The target is the bacterial small ribosomal subunit protein bS6: MRKYELVFIVHPDLDETAFGGIVEKVTGWVTESGGSVEKTDVWGKRRMAYAIRKQREGQYVLMNVNIAPSFTAELERNLQILEPVMRFMLTEAK

The starting design is a 76-residue minibinder: GLSPAQRKKLFDQLEAIARTKAYDKVADLMRKYTLDEIQSVLLDLWNAAKGDPELRFNVFGILIMIPDAMQARANQ

The site is a face of the target's β-sheet and its adjoining loops. Target residues V7, I9, W43, Y60 and M89 offer a largely hydrophobic surface, accompanied by the charged E5, R46 and R87 and by A49 and Y50 in a loop. The binder meets it mainly with helices 3 and 4. All structures and outcomes here are computed predictions, not measurements.

Round 1 makes the binder mutations I38->L/F57->H. I38, in helix 3, has no steady target contact, while F57, in helix 4, lies against target W43, R46 and Y60. Predicted affinity is higher, and this design becomes the running best. L38 makes no lasting contact either, but H57 keeps the old neighbors and adds a hydrogen bond to the backbone of target R47. Binder F60 and I64 also reach target F88 and R87, respectively. A ring that both packs and hydrogen-bonds may suit this spot, though neither mutation is tested alone.

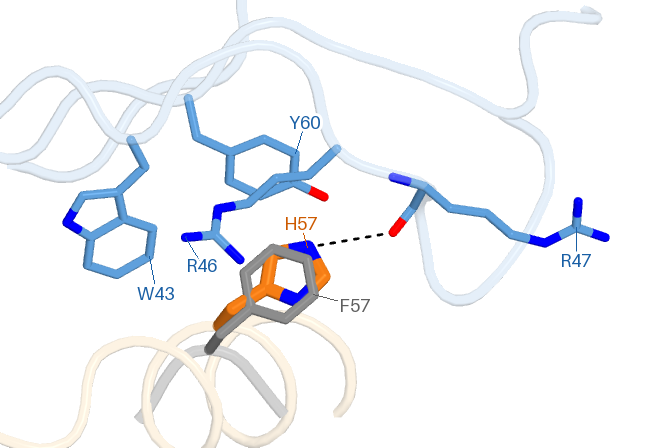
F57->H, with the old side chain gray, the new one orange, and target W43, R46, R47 and Y60 blue. Each close-up shows one of several predicted models, with close polar atoms joined by dashes; the discussion ignores those that don't recur across predictions.

Round 2 tries M65->I in helix 4, where methionine rests on target Y50. The predicted effect is strongly negative. I65 touches target A49 and Y50, but the tyrosine loses its packing with binder I64 and its hydrogen bond with binder D68. A β-branched side chain may fit this loop less well than flexible methionine.

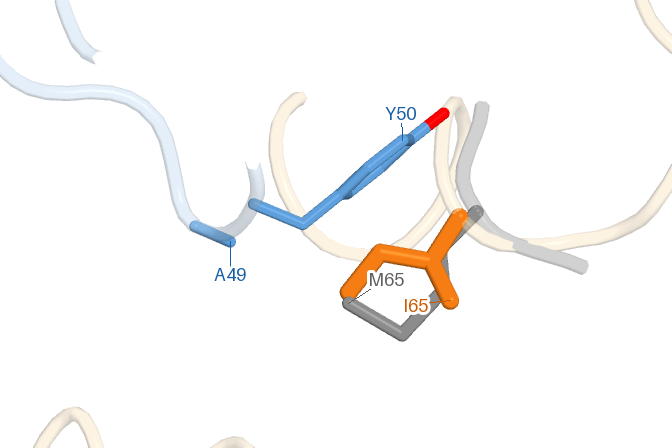
M65->I beside target A49 and Y50.

In round 3, H57->L replaces the histidine that meets target W43, R46, Y60 and the R47 backbone. This is expected to reduce affinity. Leucine retains the packing partners but cannot form the hydrogen bond. Its particular shape may be a poorer fit, and the contacts do not establish that the missing bond is the cause.

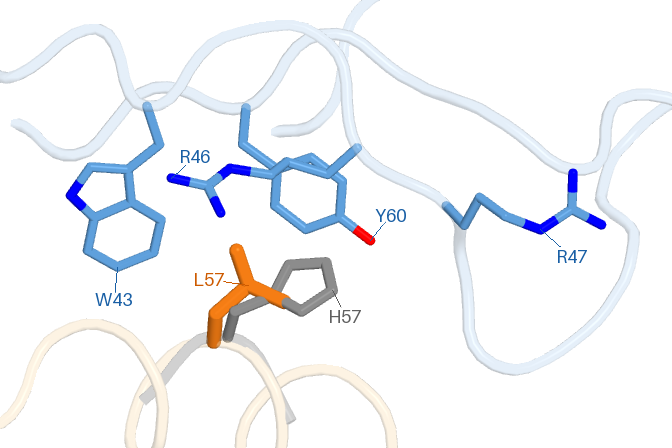
H57->L among target W43, R46, R47 and Y60.

Round 4 introduces M70->K at a helix 4 position with no steady target contact. The mutation is predicted to be helpful and joins the running best. Lysine finds no steady partner either, so the contacts leave the gain unexplained.

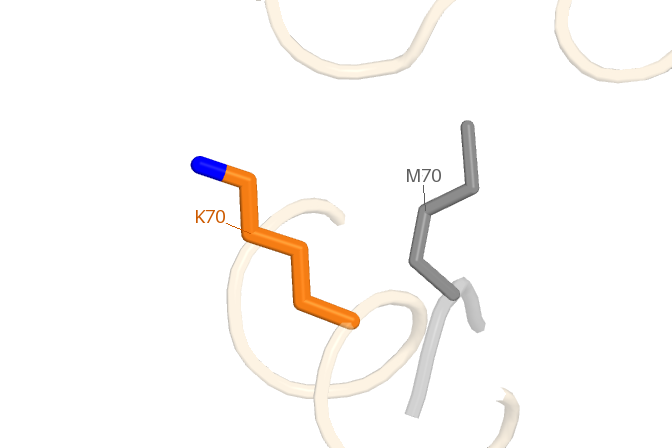
M70->K, with no target residue near enough to draw.

Round 5 combines E54->Q/H57->L in helix 4. In the running best, E54 has no stable partner, while H57 contacts target W43, R46, R47 and Y60. Predicted affinity is lower. Q54 stays unengaged, and L57 keeps only target W43 and R46. Given round 3, the leucine is the likelier cause.

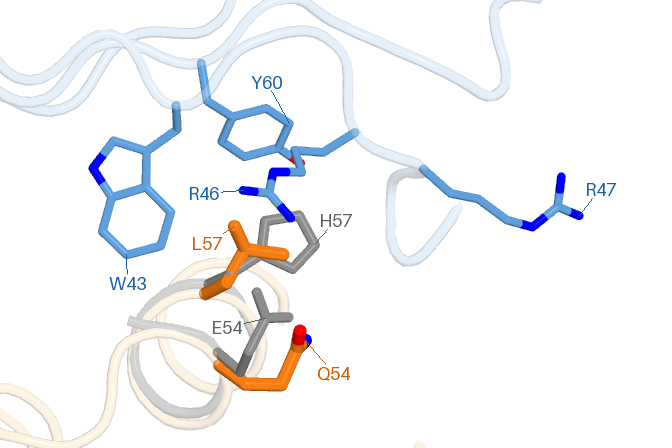
E54->Q/H57->L with target W43, R46, R47 and Y60.

Round 6 makes F60->I. This helix 4 phenylalanine sits on the sheet against target V7, I9, Y60, F88 and M89. The change is predicted to be very harmful. Isoleucine reaches only target V7, although binder W46 gains packing against target E5. The shorter side chain probably cannot cover the hydrophobic surface that the ring spans.

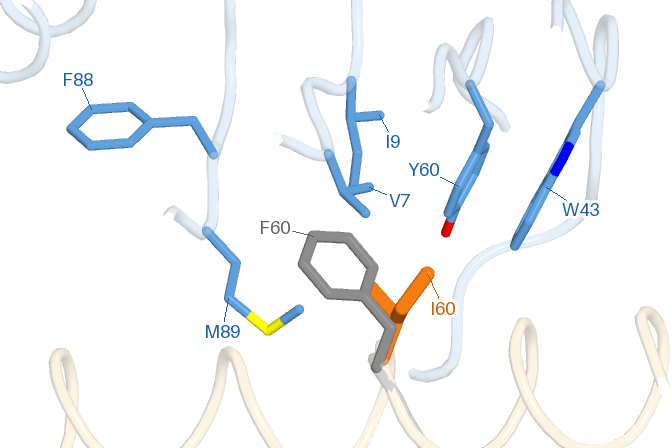
F60->I with target V7, I9, W43, Y60, F88 and M89.

Round 7 tests I64->E, one helical turn along, where isoleucine leans on target Y50 and R87 and makes a backbone hydrogen bond to Y50. Predicted affinity is much lower. E64 has backbone hydrogen bonds to both residues but packs against neither, and binder F60 loses target F88. Despite the nearby arginine, this position appears to need nonpolar bulk more than a negative charge.

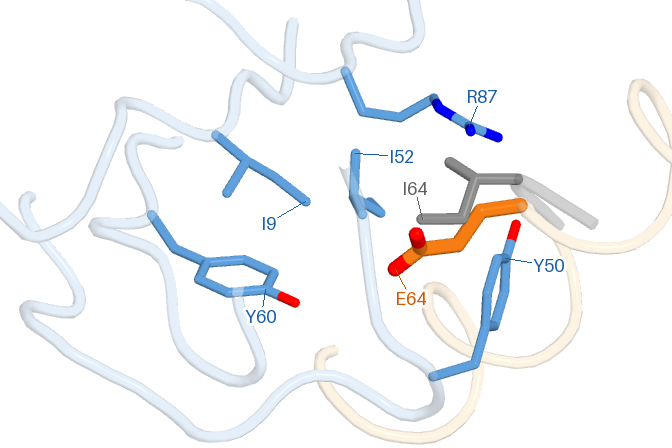
I64->E near target I9, Y50, I52, Y60 and R87.

Round 8 pairs E54->R/F60->M, changing an unengaged glutamate and the ring that covers the sheet around target V7 and M89. The pair is expected to reduce affinity sharply. R54 finds no steady partner. M60 holds target V7, Y60 and M89 but misses I9 and F88, and binder H57 loses its hydrogen bond. Reduced coverage of the sheet would agree with round 6, though the arginine may contribute.

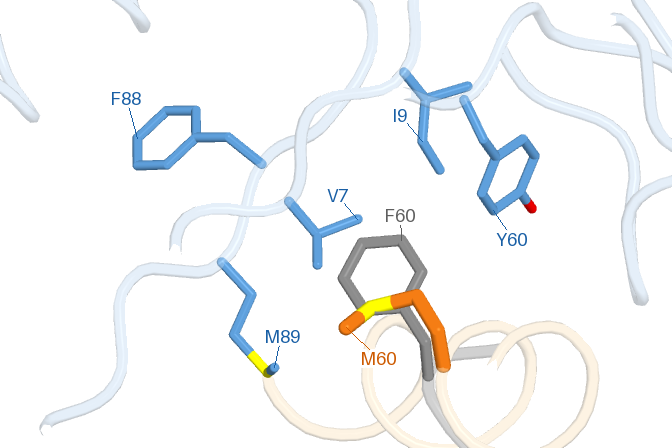
F60->M over target V7, I9, Y60, F88 and M89.

Round 9 makes W46->M/R56->I. Binder W46, in helix 3, hydrogen-bonds to target E5 and touches target V7, W43 and M89, while R56, in helix 4, forms a salt bridge with the same E5. The predicted effect is strongly negative. The binder can no longer be placed reliably, so no new contacts can be described. Removing both partners of E5 along with a large aromatic surface is a plausible cause, but the two mutations cannot be separated.

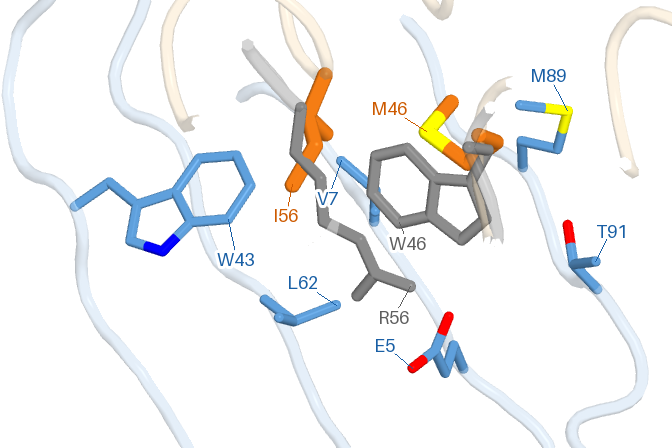
W46->M/R56->I with target E5, V7, W43, L62, M89 and T91.

Round 10 brings N47->D/L63->F. N47, in helix 3, touches target K94, and L63, in helix 4, touches target M89. Together the mutations are predicted to be very harmful. D47 puts a negative charge near target E5, while F63 still meets M89. Binder K70 gains a salt bridge to target E76, but binder D68 loses its bonds to target Y50 and R87. Charge repulsion, the bulkier ring or both may shift the binder.

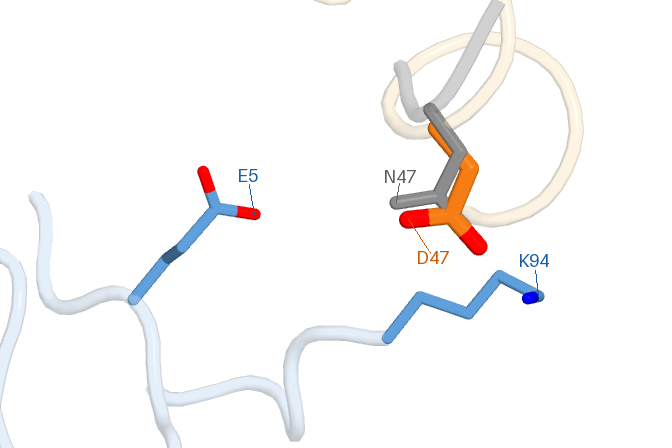
N47->D with target E5 and K94.

Round 11 returns to M65->I, replacing the methionine on target Y50, now with binder K70 present. Again, predicted affinity is far lower. I65 still touches Y50, and this time no neighboring contact is lost. The losses in round 2 therefore cannot be the whole explanation, and the contacts do not reveal why isoleucine fares so poorly.

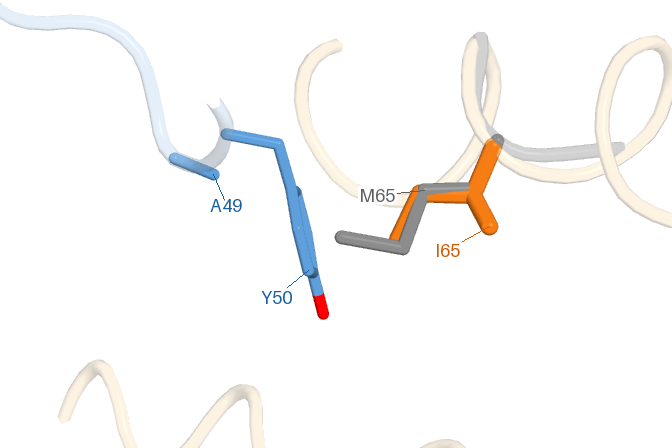
M65->I next to target A49 and Y50.

Round 12 tries P53->V/H57->E in helix 4. P53 has no steady contact, whereas H57 engages target W43, R46, R47 and Y60. A large negative effect is predicted. V53 reaches target W43, and E57 keeps W43 and R46, forming a salt bridge with the latter, but loses Y60 and the R47 hydrogen bond. An ion pair may be a poor exchange for the ring's fit, although replacing proline could also alter the helix.

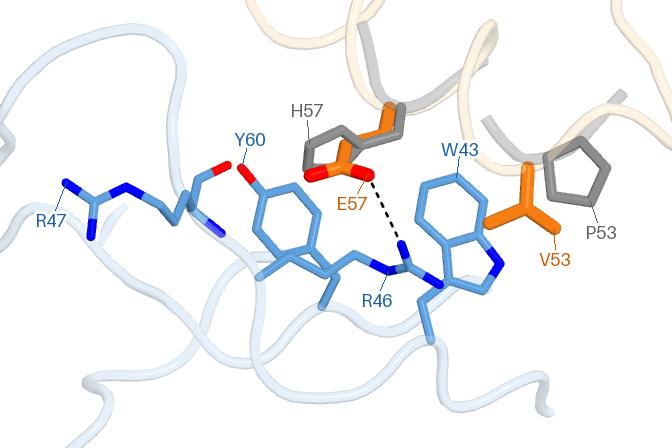
P53->V/H57->E with target W43, R46, R47 and Y60.

Round 13 applies H57->I to the same histidine, with the same four target partners. The mutation is predicted to be harmless but no improvement, so the running best keeps H57. Isoleucine lies against target W43, R46 and Y60 without the hydrogen bond, while binder W46 gains target L62 and binder P53 gains target W43. The bond thus seems dispensable when the surrounding packing is good enough.

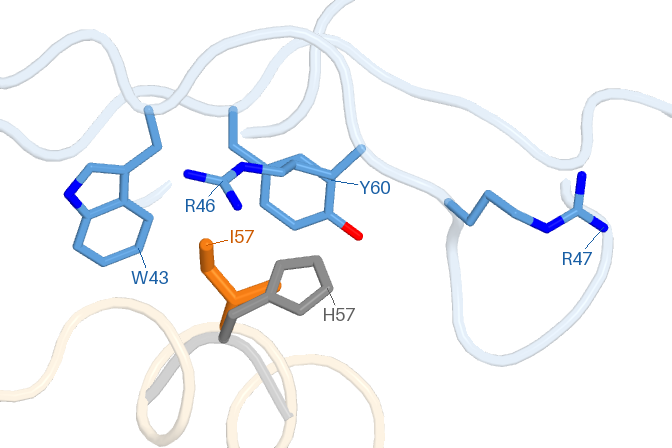
H57->I among target W43, R46, R47 and Y60.

Round 14 makes P67->M, replacing a helix 4 proline that has no steady target contact. It is expected to enhance affinity and is carried forward. Binder M67 and L43 both now touch target M89, and binder W46 reaches target L62, although binder I64 loses its backbone hydrogen bond to target Y50. Methionine probably extends the hydrophobic interface, and removing a proline may also make the helix more regular.

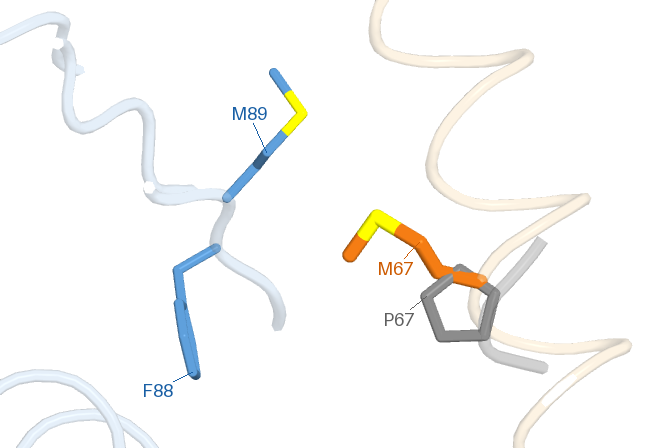
P67->M beside target F88 and M89.

Round 15 tests G61->W in helix 4, where glycine only grazes target A49 and Y50. Predicted affinity is lower. Tryptophan contacts target I9, M48, A49 and Y50 and hydrogen-bonds to target Y60. However, binder L43, W46 and H57 lose target M89, L62 and W43, respectively. The large ring may win its own contacts by wedging the rest of the interface apart.

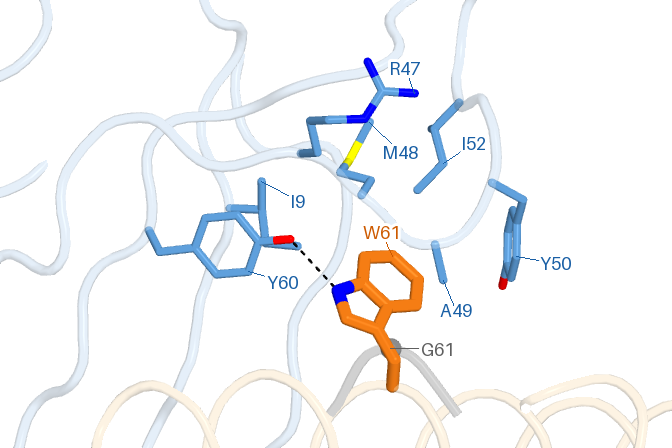
G61->W with target I9, M48, A49, Y50 and Y60 among the residues drawn.

Round 16 makes F60->A, removing the ring that meets target V7, I9, Y60, F88 and M89. This is predicted to be very harmful. Alanine merely brushes M89. Binder L43 loses target M89 and binder I64 loses target Y50, while binder W46 gains packing against target E5. As with the other replacements here, the sheet is probably left poorly covered.

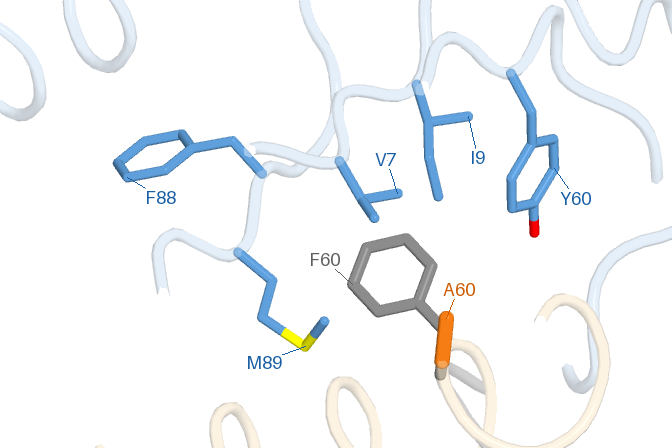
F60->A over target V7, I9, Y60, F88 and M89.

The overall best design comes from round 14 and carries I38->L/F57->H/P67->M/M70->K: GLSPAQRKKLFDQLEAIARTKAYDKVADLMRKYTLDELQSVLLDLWNAAKGDPELRHNVFGILIMIMDAKQARANQ

Its predicted affinity is much higher than that of the starting design, and its interface is modelled with confidence.

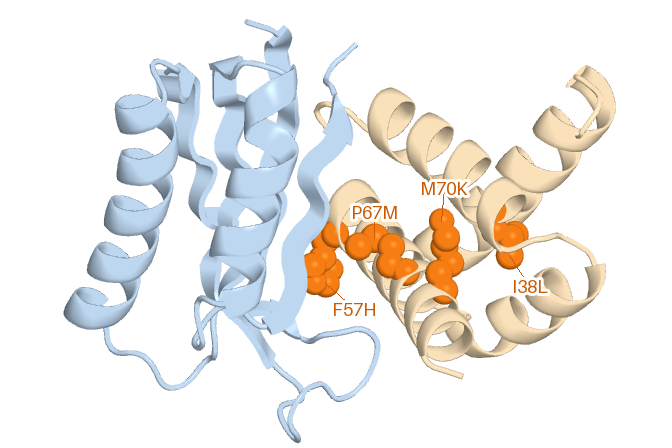
The final complex, with the target pale blue, the binder pale orange and the side chains that differ from the start as orange spheres.

Against this target, the predictions favor broad hydrophobic coverage of the sheet: phenylalanine at binder position 60, with binder L43, W46, L63 and M67 gathered around target M89. They favor keeping binder W46 and R56, tested only as a pair, as the partners of target E5. Around target Y50 and R87, they prefer nonpolar isoleucine at binder position 64 and flexible methionine at 65, with binder D68 supplying the polar bonds. Binder position 57 accepts histidine or isoleucine better than leucine, and lysine is preferred to methionine at 70 for reasons the contacts do not show.

The changes to avoid in the binder are smaller side chains at 60, tryptophan at 61, glutamate at 64 and isoleucine at 65. Acidic residues at 47 and 57 and a ring at 63 are also suspect, though each is tested only alongside another mutation. A new salt bridge or extra contacts do not ensure higher predicted affinity when existing packing is lost in exchange.